The binder covers a largely helical surface of a PA2169 family four-helix-bundle protein, where acidic side chains surround exposed tyrosines and a loop offers a hydrophobic stretch. Every structure and every effect on binding described here is computed, not measured.

Target: MAAAGNTLDDARKEYNNCLVELHNENVEAKTSASGFRKIADEGCAEERKKYTSIMIAEEKRYGSNQAEATDYANEEADGVAAYIKSAFAENADKGIKLVPEQ

Starting binder: ETEEEIEARRRQAARIYNFQQEAELEALMERLEGLDDDDGEEREELLRQVRERIQQLAGREGFPPRKIARYWRKLRALQ

This is the structural model for those sequences.
Amino acid sequence: MAAAGNTLDDARKEYNNCLVELHNENVEAKTSASGFRKIADEGCAEERKKYTSIMIAEEKRYGSNQAEATDYANEEADGVAAYIKSAFAENADKGIKLVPEQ
Amino acid sequence: ETEEEIEARRRQAARIYNFQQEAELEALMERLEGLDDDDGEEREELLRQVRERIQQLAGREGFPPRKIARYWRKLRALQ
Repeated sequence: MAAAGNTLDDARKEYNNCLVELHNENVEAKTSASGFRKIADEGCAEERKKYTSIMIAEEKRYGSNQAEATDYANEEADGVAAYIKSAFAENADKGIKLVPEQ
Repeated sequence: ETEEEIEARRRQAARIYNFQQEAELEALMERLEGLDDDDGEEREELLRQVRERIQQLAGREGFPPRKIARYWRKLRALQ
């Protein structure tokens, strides 16, 4: 049985959960949607770097070059952040918070 | 809980479900990659499971076709 088989998914979860905390803090703070987009783009940088670094290595193992792997990894990380930014735009004025992943 | 809170929870759960399915698929591919050439029976079973999982993801509304194409490329590389 592969005891450590989801290092990539663990990194995605860490990045997601860091962004969820930012989301919830900024719902409490009543931050504007445009303000939160900037906070999310700049926030959780260590978690994002870990996630993209692992994904780049994986993509290169399956035949991508560095540039292709980097573009794919950034699109995936941007997708994680985009969900949280979009959720914030819908949630903030209603006081709705997100739940961290288990 | 309001209707809006319920819908927000549902959207979050659907997104998390997709990520969990991708993580399981990646774990199967890692197992497949790690098999010895002498493990033919286990290899064929893992190939069957991987194909089935890719097809299930492809059937989900809104799942990115680009990621599906990527998973098929990875599977071809392992065969």

The binder's long first helix runs from target I96 to target Y62, while its third helix faces target E59, Y72, E75 and E76. Each trial makes replacements in the best design so far and is compared with it.

## Trial 1: F19N

What does F19N, in the middle of the first helix, do?

Result: It is predicted to strengthen binding greatly and is kept. Like phenylalanine, asparagine rests against target R12, but it adds a hydrogen bond to target E101. A small amide probably suits these charged surroundings better, although contacts also shift elsewhere.

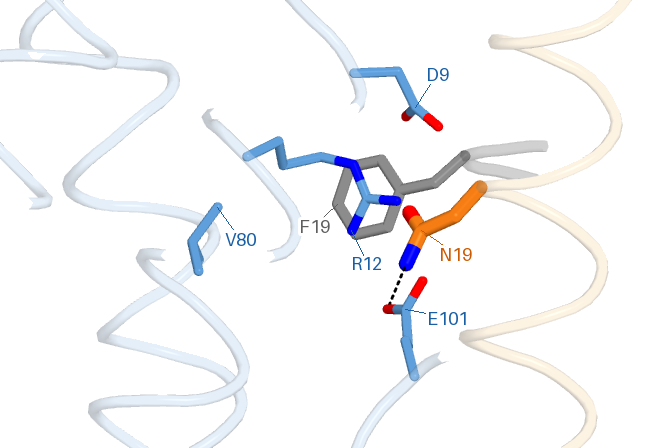
F19N beside target D9, R12 and E101, with the old side chain gray, the new one orange and target residues blue. Only one of the repeated predictions is pictured each time, with dashes for its possible hydrogen bonds; a bond that most other predictions lack is treated as absent in the text.

## Trial 2: E33L

How does E33L, late in the first helix, fare?

Result: Predicted binding strengthens, and leucine is carried forward. Glutamate's salt bridge to target R61 and hydrogen bond to target Y62 give way to packing against both. Binder E30 now pairs with target R61, so the design may gain nonpolar contact while keeping a charge pair.

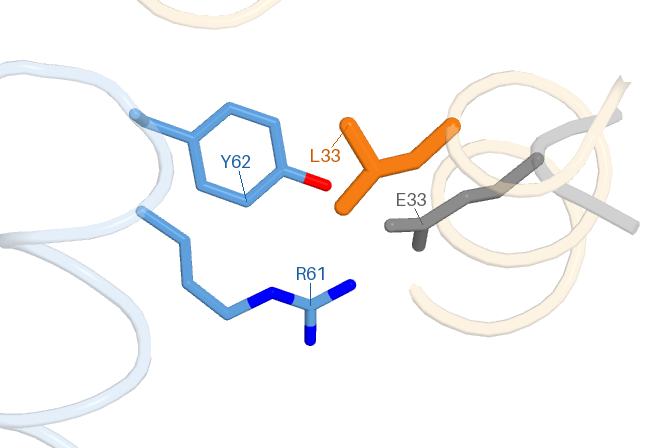
E33L with target R61 and Y62.

## Trial 3: E26R/E30V/K74E

What if E26R/E30V/K74E rearranges charges on the first and third helices?

Result: Predicted binding is about the same, so the set is dropped. Binder R26 gains salt bridges to target E58 and E59, but V30 loses the bridge to target R61, and E74 turns attraction to target E59 into repulsion. Gains and losses may cancel.

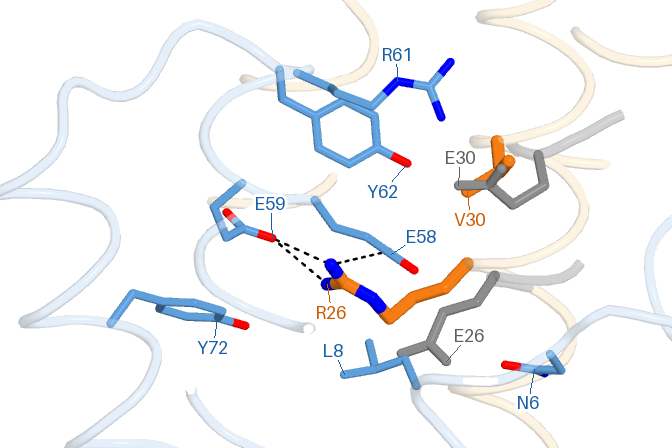
E26R/E30V with target L8, E58, E59 and R61.

## Trial 4: A77R

Does A77R, near the end of the third helix, matter?

Result: It is predicted to leave binding much as it was, and alanine stays. Where alanine grazes target Y62, arginine hydrogen-bonds to that residue's backbone and meets target G63, with no evident benefit.

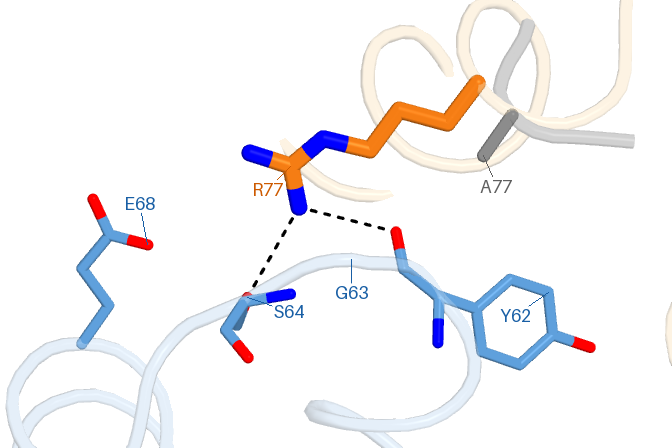
A77R with target Y62, G63 and S64.

## Trial 5: D37P

What about D37P, in a binder loop?

Result: No real change in binding is predicted, and proline is not adopted. Neither residue makes lasting contact with the target.

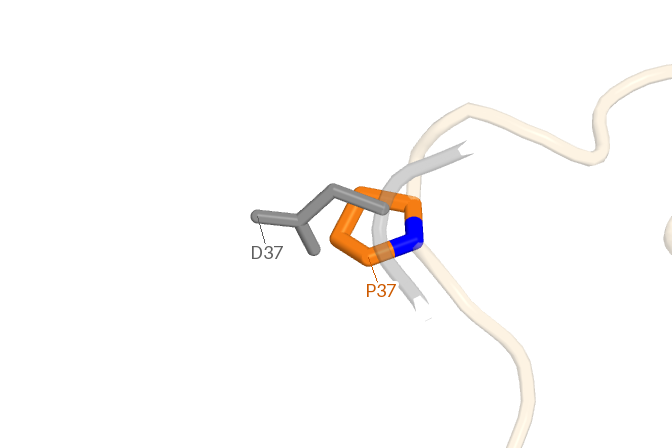
D37P, with no target residue near enough to draw.

## Trial 6: Q12M/A23L/L33Q

What follows from Q12M/A23L/L33Q along the first helix?

Result: The set is predicted to weaken binding greatly and is discarded. Beforehand, binder Q12 hydrogen-bonds to the target V99 backbone, A23 meets target D9, and L33 covers target R61 and Y62. The variant cannot be placed reliably, so its contacts are unknown and no single replacement can be blamed.

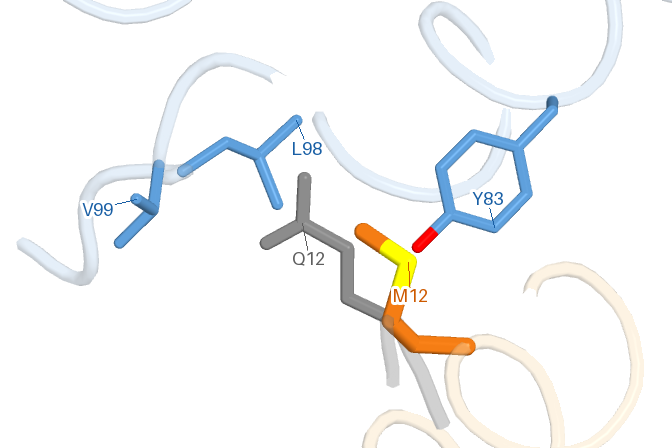
Q12M with target Y83, L98 and V99.

## Trial 7: E30D

What happens when E30D shortens an acid on the first helix?

Result: Predicted binding holds steady, and glutamate remains. Either acid bridges to target R61 while lying near the like charge of target E58.

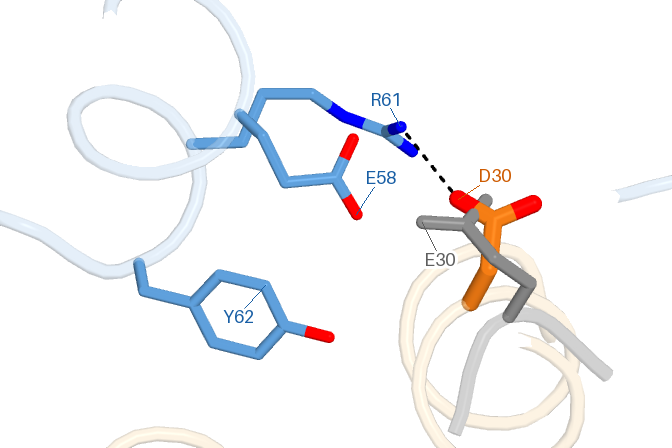
E30D with target E58, R61 and Y62.

## Trial 8: R15I/I16Y/R70Q

How does R15I/I16Y/R70Q, spanning the first and third helices, compare?

Result: It is predicted to strengthen binding, and all three are kept. At binder position 16, tyrosine retains isoleucine's contact with target E101, reaches target P100, and hydrogen-bonds to target N16 and the V99 backbone. Binder I15 lies against target Y83, as arginine does. Binder Q70 keeps target Y72 and trades a salt bridge to target E59 for a hydrogen bond. Tyrosine's reach and hydroxyl are a plausible cause, but its effect is not isolated.

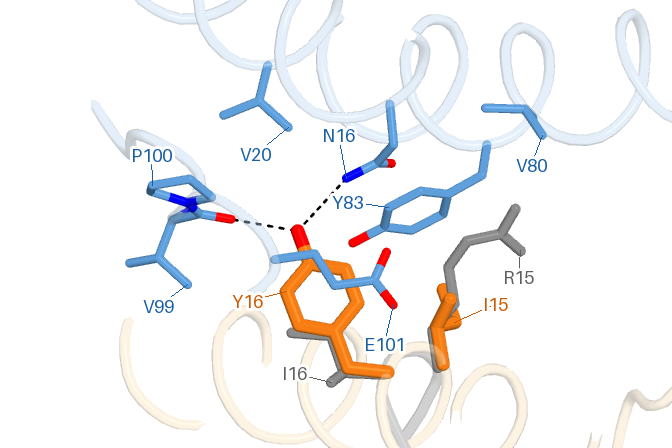
R15I/I16Y with target N16, Y83, V99, P100 and E101.

## Trial 9: E26N

What does removing a first-helix charge with E26N do?

Result: Binding is predicted to stay level, so glutamate is retained. Both side chains only brush target L8, suggesting a peripheral role.

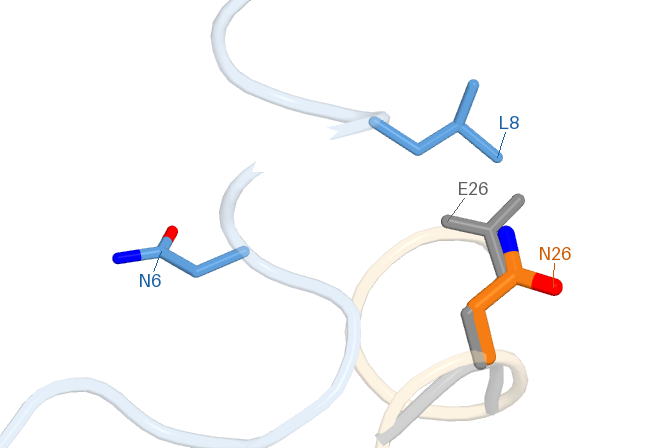
E26N with target N6 and L8.

## Trial 10: A8Q/A23H/A77R

What if A8Q/A23H/A77R enlarges three helical alanines?

Result: Predicted binding weakens sharply, and the set is rejected. The binder sits differently: R77 engages target S64 and E68, while Q8 and H23 find no stable partner, losing the contact between binder A23 and target D9. The contacts do not reveal what drives the shift.

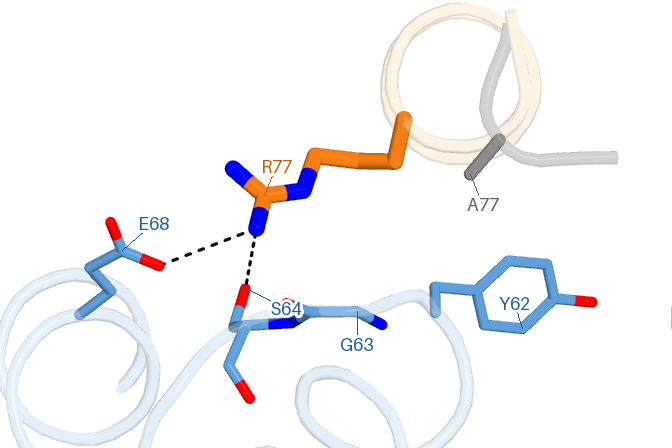
A77R with target Y62, G63, S64 and E68.

## Trial 11: Q70F

How does Q70F, on the third helix, fare?

Result: It is predicted to weaken binding, so glutamine stays. Phenylalanine still meets target Y72 but cannot hydrogen-bond to target E59. Arginine and glutamine both engage that acid, suggesting this position needs a donor.

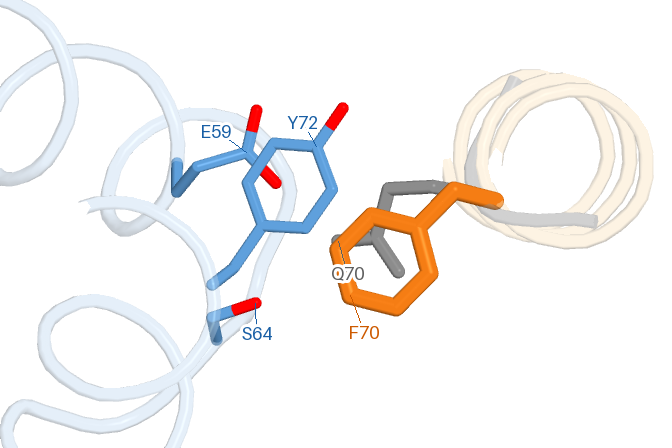
Q70F with target E59, S64 and Y72.

## Trial 12: A8Q

What does A8Q, early in the first helix, do alone?

Result: Predicted binding hardly moves, and the replacement is left out. Alanine skims target N91 and I96, whereas glutamine hydrogen-bonds to target Y83 and N91 and lies against target I96 and L98. The contacts do not explain the lack of gain.

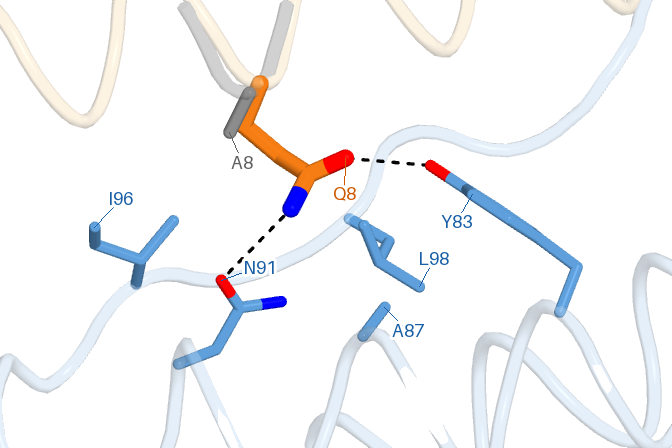
A8Q with target Y83, N91, I96 and L98.

## Trial 13: A23H/R73K/A77R

What comes of A23H/R73K/A77R, across the first and third helices?

Result: Similar binding is predicted, and nothing is kept. Binder H23 preserves contact with target D9. Lysine at position 73 loses arginine's bonds to target E59, Y62 and S64, while binder R77 bonds to target S64 and E68, perhaps compensating.

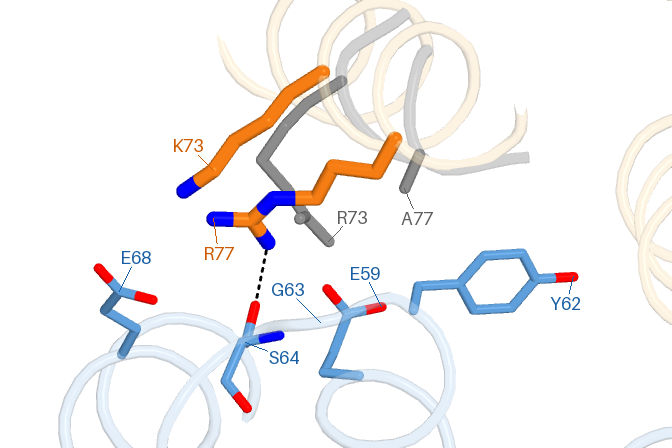
R73K/A77R with target E59, Y62, S64 and E68.

## Trial 14: A23H

And A23H by itself?

Result: It is predicted to leave binding about unchanged and is not adopted. Histidine meets target D9 as alanine does. Each replacement from trial 10 is thus tolerated singly (A77R in an earlier design), suggesting that the loss there arises from combining them.

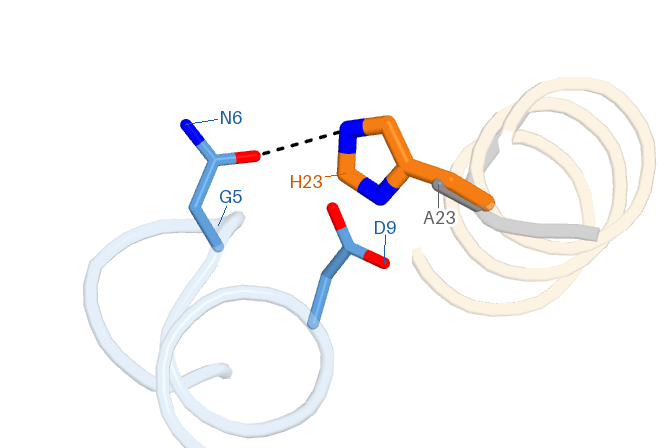
A23H with target G5, N6 and D9.

## Trial 15: Y16H/R66F/K67Y

What is the effect of Y16H/R66F/K67Y, on the first and third helices?

Result: A large weakening of binding is predicted, and the set is dropped. No dependable placement emerges. Aromatics cannot reproduce the salt bridges from binder R66 to target E75 and E76, or from binder K67 to target E76, and histidine may miss tyrosine's hydrogen bonds. Their separate contributions are unknown.

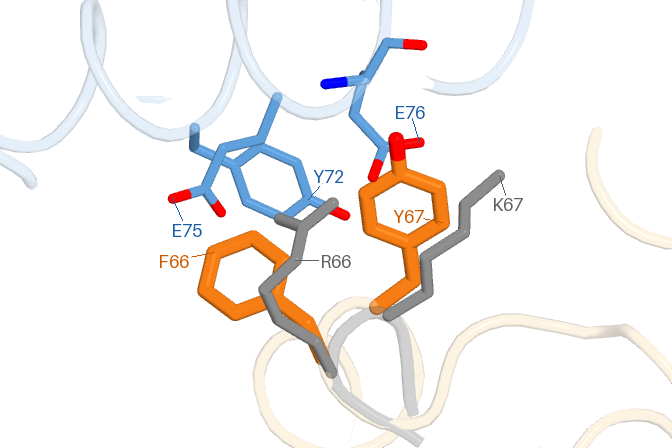
R66F/K67Y laid onto the earlier design's pose, with target Y72, E75 and E76.

## Trial 16: A23G/E26D/R66D

How does A23G/E26D/R66D, on the same helices, compare?

Result: It is predicted to weaken binding and is discarded. None of the new residues holds a target contact, and binder Q70 loses its bond to target E59. Aspartate at position 66 may be repelled by target E75 and E76, arginine's partners, while glycine may loosen the first helix.

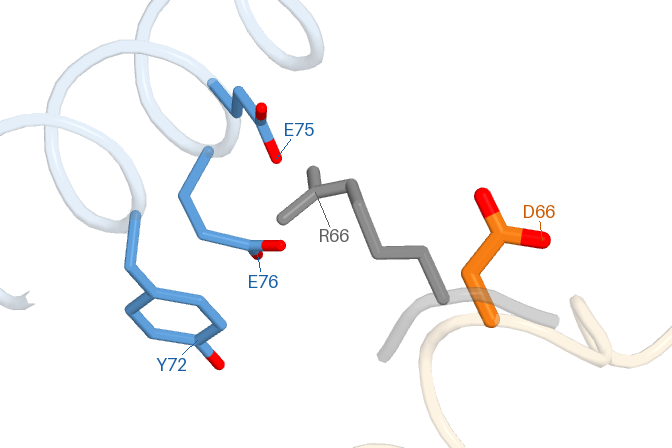
R66D with target Y72, E75 and E76.

## Trial 17: M29Y/E30D/K74R

What does M29Y/E30D/K74R, again on both helices, bring?

Result: Predicted binding weakens, so none is kept. Binder Y29 makes less contact with target Y62 than methionine, and D30 lacks the bridge to target R61, while R74 retains lysine's bridge to target E59. Since E30D alone is tolerated in trial 7, its context probably matters.

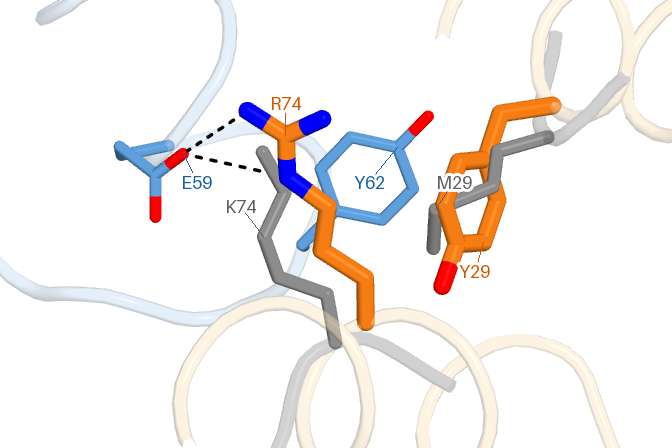
M29Y/K74R with target E59 and Y62.

## Trial 18: M29L

What does M29L, in the first helix, change?

Result: Binding is predicted to remain comparable, and methionine stays. Leucine scarcely reaches target Y62, suggesting that losing this contact alone costs little.

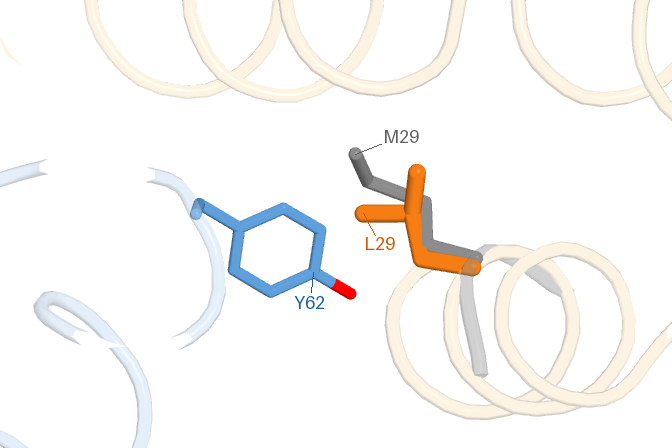
M29L with target Y62.

## What this target wants

The best design overall carries R15I/I16Y/F19N/E33L/R70Q. It is predicted to bind far more strongly than the start, with a confidently modelled interface.

Final binder: ETEEEIEARRRQAAIYYNNQQEAELEALMERLLGLDDDDGEEREELLRQVRERIQQLAGREGFPPRKIAQYWRKLRALQ

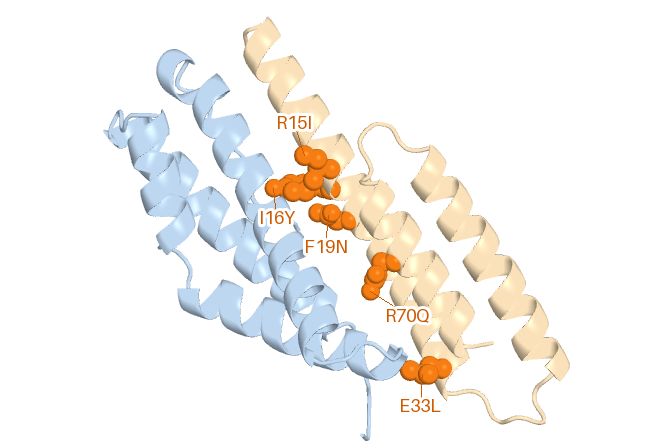
The final complex, with the target pale blue, the binder pale orange and side chains that differ from the start as orange spheres.

On the binder's first helix, the predictions favor a small amide at position 19, beside target R12 and E101, and leucine at 33, against target R61 and Y62. They also favor binder I15, Y16 and Q70 as a group, with Y16 joining Q12 in bonding to the target V99 backbone.

On the third helix, they favor a hydrogen-bond donor at 70 for target E59. Positive side chains at 66 and 67 appear to suit target E75 and E76, though that evidence comes from combined replacements. Binder R73 and K74 also pair with target E59, but each can change within a set at little predicted cost.

The predictions argue against phenylalanine at 70, sets that strip positive charge from 66 and 67, and assuming that tolerated replacements combine safely. Extra contacts at binder positions 8 and 77 bring no predicted gain by themselves.